The target is a phosphoesterase from Thermoprotei.

Target sequence: MRVLIISDTHDNLANLRKFLRVVEALGEPVELVHLGDVISPFTLRTLVEGLPRGSKITIVLGNNDGDPLLLKAIVEDVAEQPVELEICGLKAVAVHGFKSPATTERVVHGLACSGYYDIVLYGHTHKPVLTTVQSKYVVNPGALSGYLTDRATYAVVDCSKRSIEIRDLDSGEVLQTLSLPSRGEA

Starting nanobody, numbered sequentially along the chain: QVQLVESGGGLVQAGGSLRLSCAASGSDFSSSLLGWYRQAPGKQRELVAAISYYGRTAYADSVKGRFTISRDNAKNTVYLQMNSLKPGDTAVYYCNLLEFLTDGQISYWGQGTQVTVSS

Co-folded model of the target and the binder:
């Protein structure tokens, strides 16, 4: 099972379509987590229709997303942050962000230090992050749009290989990687 | 040329019901996302109900359980059944049709229909 984590698409359809070609090349259904700022119904419809049949999608609402009710009319699993989920048998929490980049990073650090989650996912800052805090994983996939950053990025969690990667959208280059623990180990 | 015509508004006592209709022409109605918005005096326009071309619905918390959105693709018409009306539901109600294009979307709006709920 692969879990694809993207954020901050900001209606960049060209980059979304590049990403969907990467996903199709995997040749199997995926779990997709979008950490917010999609933004429009059209972009969300494009995402959903471009995923392999049988894929699961979870949307965390961001601060610039269009009307949430319109998005909920397209995809069932659209929710306000925080969203709790399981990734590769690990407890995860997904948020978009909290006002400023600095405030977002403080809240995310607090979530990681809580001892309740193994993985903290966040977006908003457009900056890819893959690190640990007290042996807990902190992951920002960066912006799929590539806006306000040097490159468009996304994250891949491979449950079979027990790995997390940040990848460049255009080249496919692995920019950062960490190993996941076995189940029950943090 | 897309046109939206709302009807069914009016004056009703609290606890009563109204059914709004919005007839669309010149659109790809069956593939469109449809919504009912409302705007009370001095307030921002808000979306209260939406329905996709799949038939999936979503509602604002303030109307959930009381309002029902539905669509009839054969008649190119979207409805809002409003039950258990409260004075706070008083507003101009607008129909919105969001049409999906090849590389984007466009919204069309009706002129609005007044709903007044007396206490």
């Amino acid at each position: 099972m692969r879990v694809l984590i993207i954020s901050d698409t900001h209606d960049n359809l060209a980059n979304l379509r590049k990403f969907l070609r990467v996903v199709e090349a995997l040749g199997e259904p995926v779990e997709l987590v979008h950490l917010g700022d999609v933004i429009s119904p059209f972009t969300l419809r494009t995402l959903v229709e471009g995923l392999p049949r049988g894929s699961k999608i979870t949307i965390v609402l961001g601060n610039n997303d269009g009307d949430p009710l319109l998005l909920k009319a397209i995809v069932e699993d659209v929710a306000e942050q925080p969203v709790e989920l399981e990734i590769c048998g690990l407890k995860a929490v997904a948020v978009h962000g909290f006002k400023s980049p600095a405030t977002t990073e403080r809240v995310v650090h607090g979530l990681a230090c809580s001892g309740y989650y193994d993985i903290v996912l966040y977006g908003h800052t457009h900056k890819p992050v893959l690190t640990t805090v007290q042996s807990k994983y902190v992951v920002n996939p960066g912006a799929l749009s590539g806006y306000l950053t040097d490159r468009a990025t996304y994250a891949v969690v491979d449950c079979s290989k027990r790995s997390i990667e940040i990848r460049d959208l255009d080249s496919g280059e692995v920019l950062q990687t960490l190993s996941l623990p076995s189940r029950g180990e943090a | 040329q897309v046109q939206l015509v709302e009807s069914g508004g009016g004056l009703v006592q609290a606890g009563g019901s109204l059914r709004l209709s919005c007839a669309a022409s010149g659109s790809d109605f069956s593939s469109s996302l449809l919504g009912w918005y409302r705007q009370a005096p001095g307030k921002q326009r808000e979306l209260v109900a939406a329905i996709s071309y799949y038939g999936r619905t979503a509602y604002a918390d303030s109307v959930k359980g009381r309002f029902t959105i539905s669509r009839d693709n054969a008649k190119n018409t979207v409805y809002l059944q409003m039950n258990s009306l409260k004075p706070g539901d008083t507003a101009v109600y607008y129909c919105n049709l969001l049409e999906f294009l090849t590389d984007g979307q466009i919204s069309y709006w009706g002129q609005g229909t007044q709903v007044t709920v007396s206490s």

None of these binders has been made or assayed, and all structures and binding effects are computed predictions.

## Candidate 1: S52A

According to the model, S52A likely diminishes binding. Binder S52, in CDR2, packs against target A73 and hydrogen-bonds to its backbone. Alanine lacks the hydroxyl and only grazes A73. Binder Y54 picks up a bond to the same backbone, apparently without compensating, so serine stays.

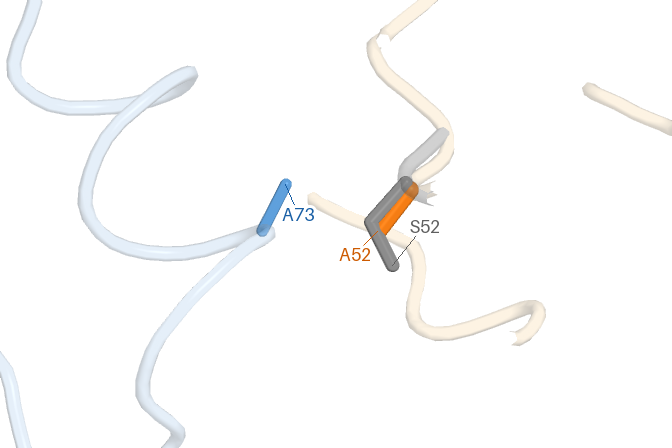
S52A beside target A73, with the old side chain in gray, the new one in orange and target residues in blue. Only one of the repeated predictions is pictured each time, with dashes for its possible hydrogen bonds; the text follows the consensus of the predictions, so the two can differ.

## Candidate 2: Y53W

The next mutation, Y53W, is predicted to help binding. The CDR2 tyrosine lies against target R45 and hydrogen-bonds to E49. Tryptophan gives up that bond but spans both R45 and I74, suggesting that broader packing on these helical residues matters more. Binder R56 meanwhile trades its salt bridge with target E76 for a hydrogen bond to the K72 backbone. This becomes the running best.

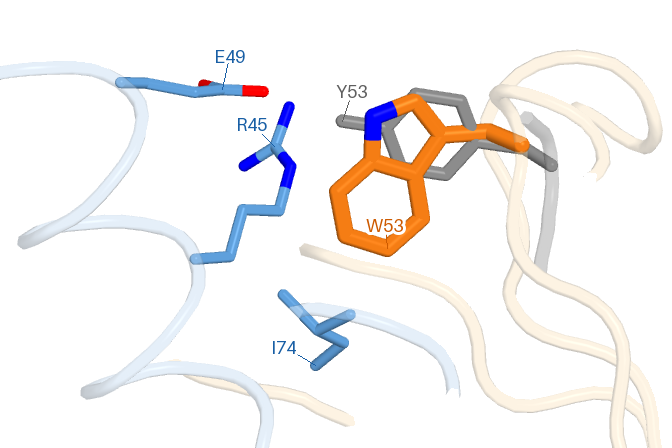
Y53W with target R45, E49 and I74.

## Candidate 3: D103R

The D103R change is computed to be roughly neutral for binding. In these models, either CDR3 side chain only brushes target L13 and F42, which may explain why reversing the charge is tolerated. Binder R56 regains its salt bridge with target E76 to no net benefit, and D103 is retained.

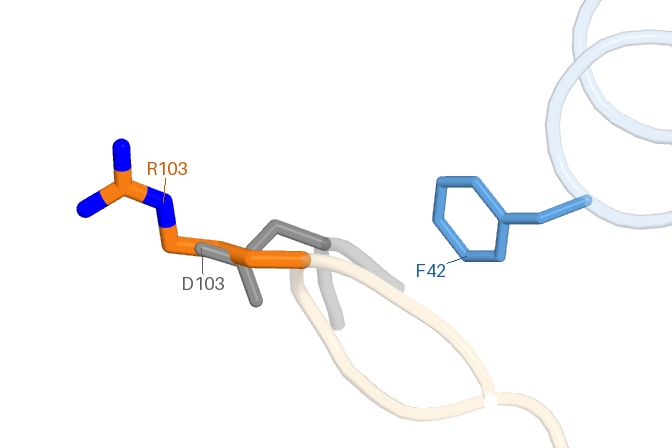
D103R near target F42.

## Candidate 4: A58V and G104V

It would seem that A58V with G104V leaves predicted affinity much lower. Valine at CDR2 position 58 meets the same target residues as alanine (L69, K72 and A73), while CDR3 position 104 remains at the edge of F42. The binder's S31 backbone gains a bond to target R45, but its L33–P41 and R56–V75 packing and S52–A73 bond are lost. Added bulk may displace the binder, though neither mutation can be singled out. Both are discarded.

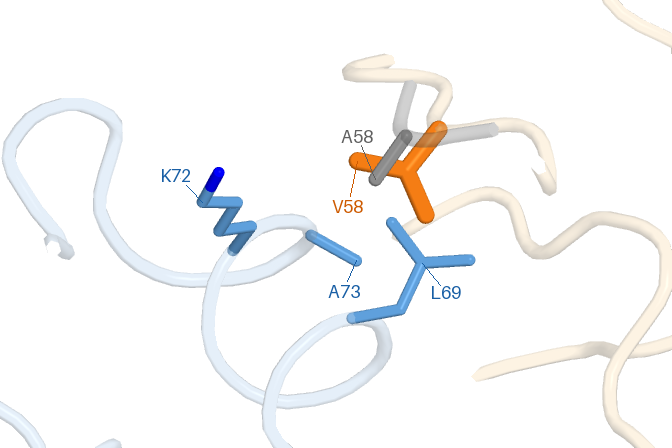
A58V with target L69, K72 and A73.

## Candidate 5: L33Q and S52A

With L33Q and S52A, modelled affinity falls. Binder L33, in CDR1, covers target P41 and L70. Glutamine leaves P41, packs against L70 and I74, and hydrogen-bonds to the L70 backbone. The binder's S31 backbone also bonds to target R45, but alanine again removes the S52–A73 bond. Since S52A was unfavorable alone, the effect of L33Q is unclear. Neither is kept.

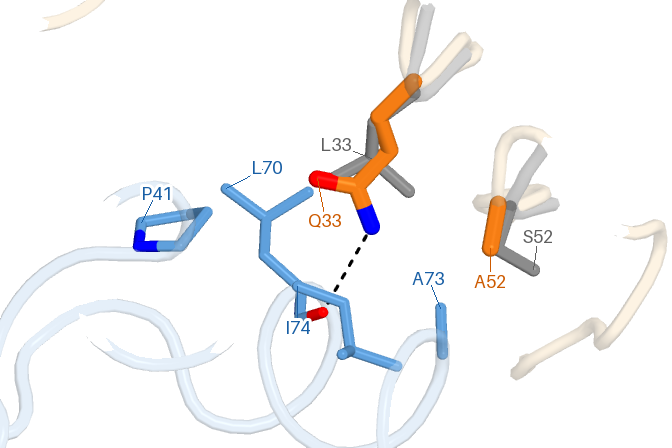
L33Q and S52A with target P41, L70, A73 and I74.

## Candidate 6: Y54R

The Y54R variant, set against the running best, is predicted to bind about equally well. The CDR2 tyrosine rests on target I74, whereas arginine skims V48 and E49 without forming a salt bridge. The tyrosine's packing therefore seems dispensable, but the mutation is not adopted.

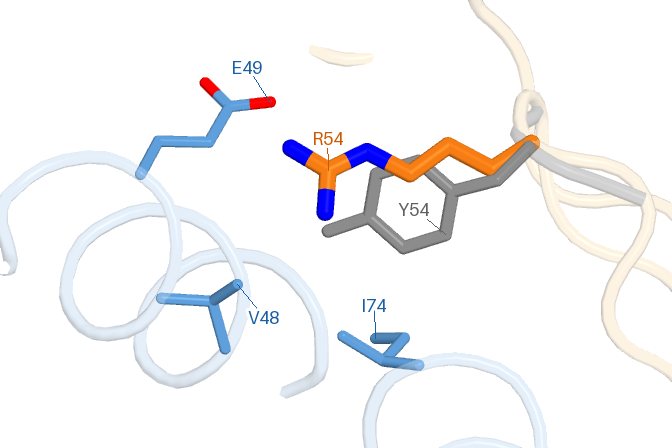
Y54R with target V48, E49 and I74.

## Candidate 7: S52L

From what the model says, S52L likely diminishes binding greatly. Leucine cannot make serine's hydrogen bond to the target A73 backbone, and the complex can no longer be modelled reliably. Together with S52A, this suggests a tight site that needs a small polar group. Serine stays.

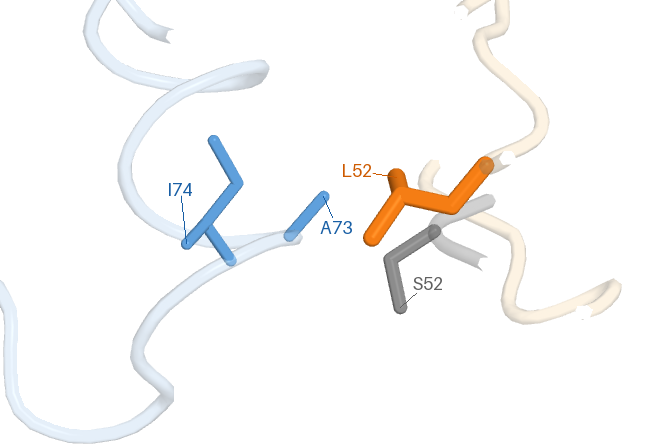
S52L with target A73 and I74.

## Candidate 8: L101I

Consider next L101I, which is not expected to change binding appreciably. Both isomers make only glancing contact with target F42 from CDR3, so moving the branch point probably alters little. Leucine is retained.

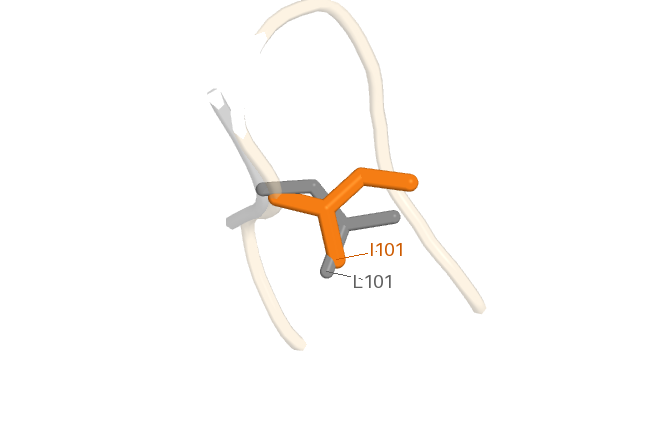
L101I, with no target residue close enough to be drawn.

## Candidate 9: R56P and F100L

The combined R56P and F100L change hurts predicted binding. Binder R56, in CDR2, bonds to the target K72 backbone and lies along A73, V75 and E76; proline keeps only a trace of contact with A73. In CDR3, leucine preserves the packing of F100 on target P41, F42 and R45. New bonds run from the binder backbone at 100 and 101 to target R45, and at 102 to R17. Losing the long arginine is a plausible cause, although it is not isolated. The pair is dropped.

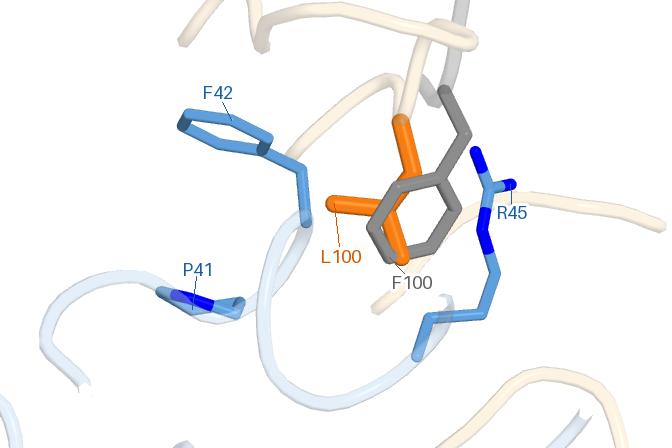
F100L with target P41, F42 and R45.

## Candidate 10: A50Y

It appears that A50Y leaves predicted affinity far lower. The CDR2 alanine sits just within reach of target L69, L70 and A73, and tyrosine yields no dependable placement of the binder. The gap is probably too narrow for a ring, and alanine stays.

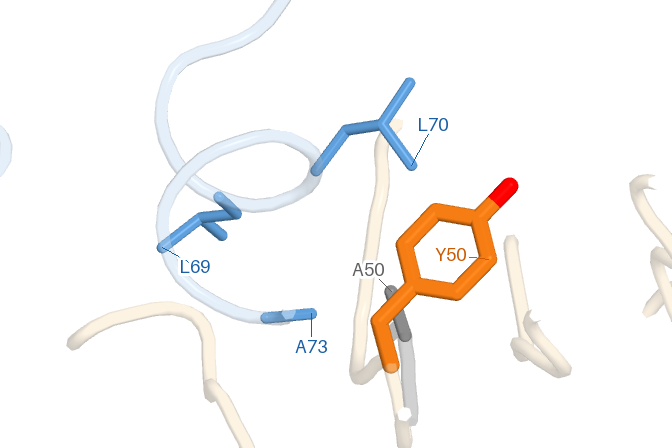
A50Y with target L69, L70 and A73.

## Candidate 11: F100H and G104Y

With F100H and G104Y, computed affinity falls sharply. Histidine at binder position 100 keeps target F42 and R45 and hydrogen-bonds to the latter, as does the binder's S31 backbone, but it loses P41. Tyrosine at 104, like glycine, hardly reaches F42. A polar ring may suit this hydrophobic patch poorly, or CDR3 may need the flexibility of glycine. Neither mutation is kept.

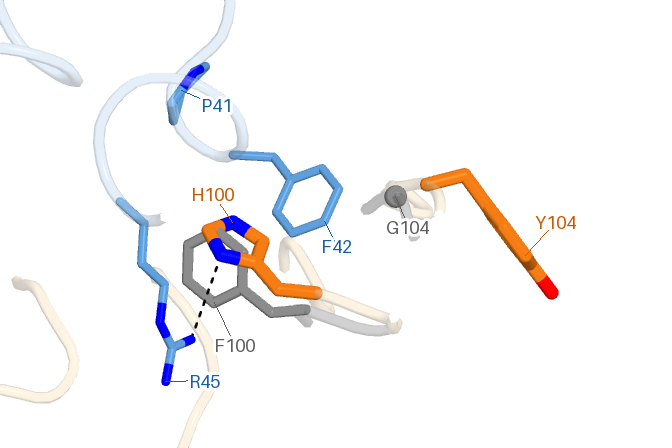
F100H and G104Y with target P41, F42 and R45.

## Candidate 12: Y54T and T102R

The variant carrying Y54T and T102R is predicted to bind more strongly than the running best. Threonine at CDR2 position 54 gives up the packing on target I74 and finds no lasting contact. CDR3 position 102 stays at the fringe of target R17 and F42, and binder R56 loses its bond to the K72 backbone. These contacts do not explain the gain, and neither mutation can be credited alone. Both are carried forward.

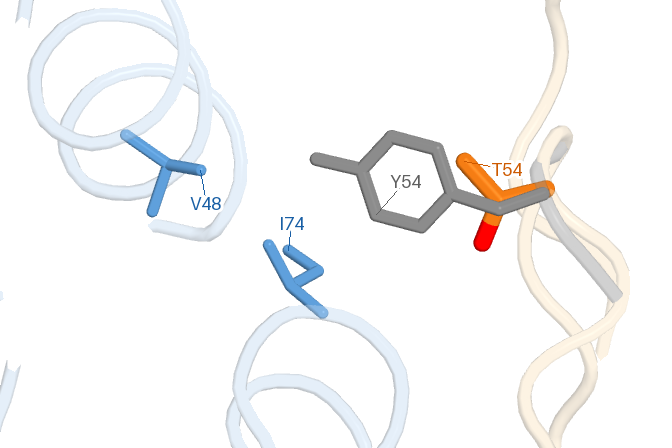
Y54T with target V48 and I74.

## Candidate 13: Y59F

According to the model, Y59F likely has little effect on binding. This CDR2 position only grazes target L69 with either ring, so the hydroxyl appears to contribute little. The running best is unchanged.

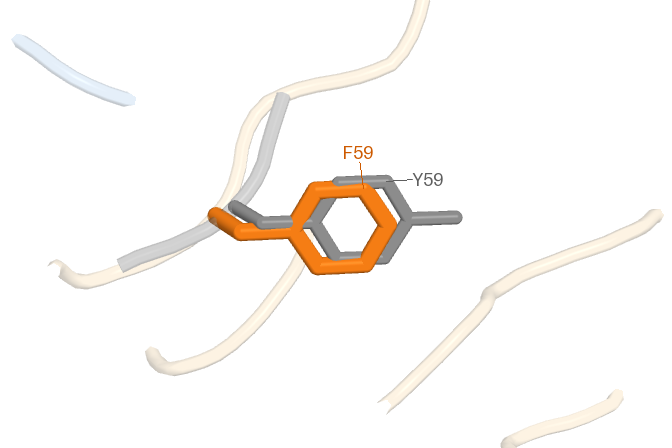
Y59F, with no target residue near enough to be drawn.

## Candidate 14: Y59L

Turning to Y59L, predicted binding is essentially unchanged. Leucine keeps the same marginal contact with target L69, suggesting that the interface does not need the ring either. Tyrosine is retained.

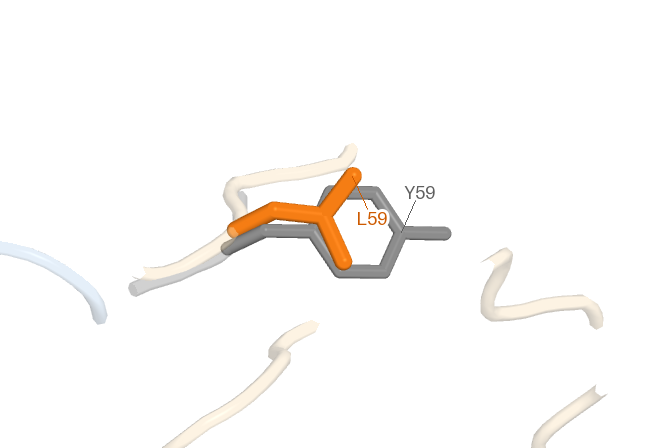
Y59L, shown without target residues because none lies close enough.

## Candidate 15: L33F and Q105M

The paired L33F and Q105M change severely hurts modelled binding. Phenylalanine at binder position 33 keeps target L70 but exchanges P41 for A73 and I74. In CDR3, methionine still packs against target F42 but cannot reproduce the hydrogen bond from Q105 to its backbone. Binder F100 also leaves P41. The weakened hold on P41 and F42 may explain the drop, and both mutations are discarded.

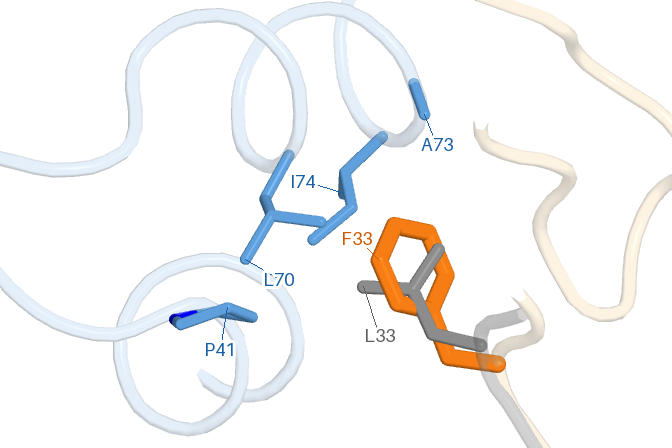
L33F with target P41, L70, A73 and I74.

## Candidate 16: Y59F and Q105H

It would seem that Y59F with Q105H leaves computed affinity much lower. Binder position 59 still only brushes target L69, and Y59F alone was neutral, which implicates Q105H. Histidine packs against target F42 without the backbone hydrogen bond, and binder F100 again loses P41. A salt bridge from binder D103 to target R17 does not offset this. Glutamine's bond may hold CDR3 in position, and the pair is not kept.

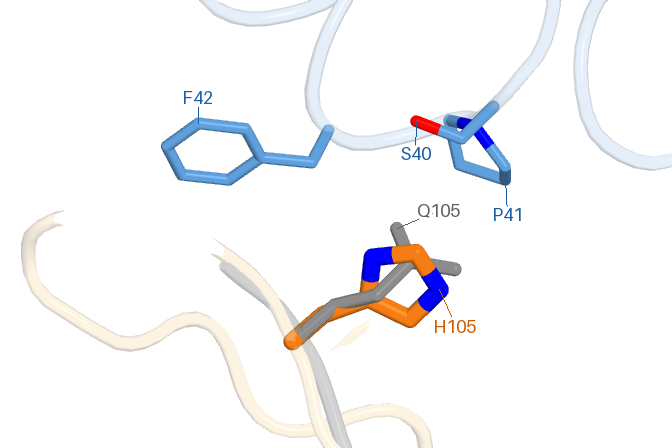
Q105H with target S40, P41 and F42.

## Candidate 17: S31N

With S31N, predicted affinity rises. The CDR1 serine has no persistent target contact, whereas asparagine hydrogen-bonds to target R45 through both backbone and side chain. Its amide oxygen is a natural acceptor for arginine. The backbone bond also appeared in weaker candidates, so the side-chain bond may be the important addition. This becomes the running best.

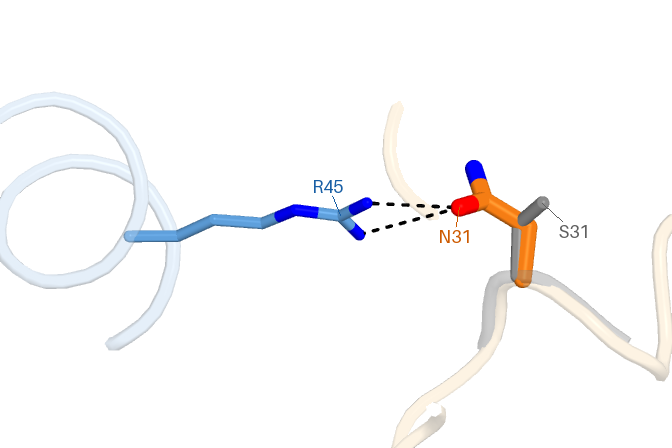
S31N with target R45.

## Candidate 18: W53I and L101W

The variant with W53I and L101W is predicted to bind far more weakly than the running best. Isoleucine replaces the binder ring that covers target R45 and I74, while tryptophan adds bulk where L101 only skirts F42. No trustworthy model of the complex results, so lost packing cannot be distinguished from crowding. Neither is adopted.

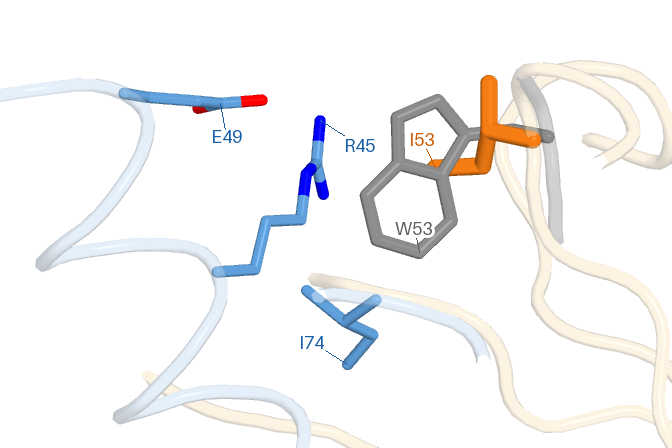
W53I with target R45, E49 and I74.

## Final design and target preferences

The best design is candidate 17, which carries S31N, Y53W, Y54T and T102R. It has a confidently modelled interface and is predicted to bind far better than the starting nanobody.

Final sequence: QVQLVESGGGLVQAGGSLRLSCAASGSDFSNSLLGWYRQAPGKQRELVAAISWTGRTAYADSVKGRFTISRDNAKNTVYLQMNSLKPGDTAVYYCNLLEFLRDGQISYWGQGTQVTVSS

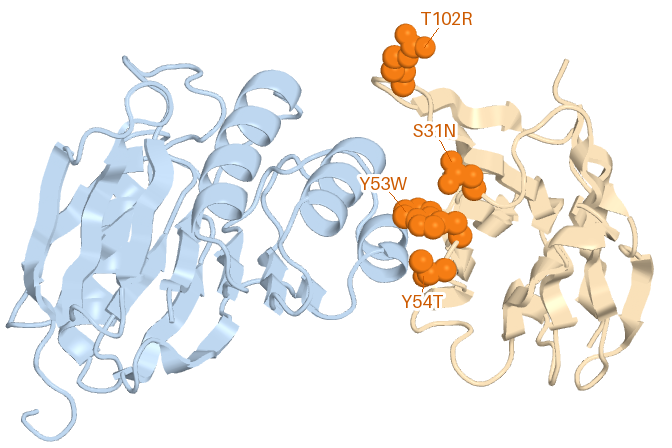
The final complex, with the target in pale blue, the binder in pale orange and side chains that differ from the start as orange spheres.

The predictions favor hydrophobic cover over the target's helices. Binder L33, L98 and F100 converge on target P41, with F100 extending to F42 and R45. Framework L47 lies against target D67, L69 and L70, and the small A58 against L69, K72 and A73. Target R45 is best served by a broad aromatic at binder position 53, which also reaches I74, and by a hydrogen-bonding amide at 31.

They also favor keeping two bonds to the target backbone, from the small hydroxyl of S52 to A73 and from the amide of Q105 to F42. In the final model, the long binder R56 runs along target A73 to E76 and pairs with E76, while binder D103 pairs with target R17. These salt bridges come and go among candidates and appear less decisive.

Binder positions 54, 59 and 103 tolerate the substitutions tried, as does 101 for a close isomer. The predictions argue against bulk at 50 or 52 and against removing the hydrogen-bonding groups at 52 or 105. Less certainly, because the evidence comes from paired mutations, they disfavor enlarging A58 or G104, replacing R56 with proline, and changes that pull L33 or F100 away from target P41.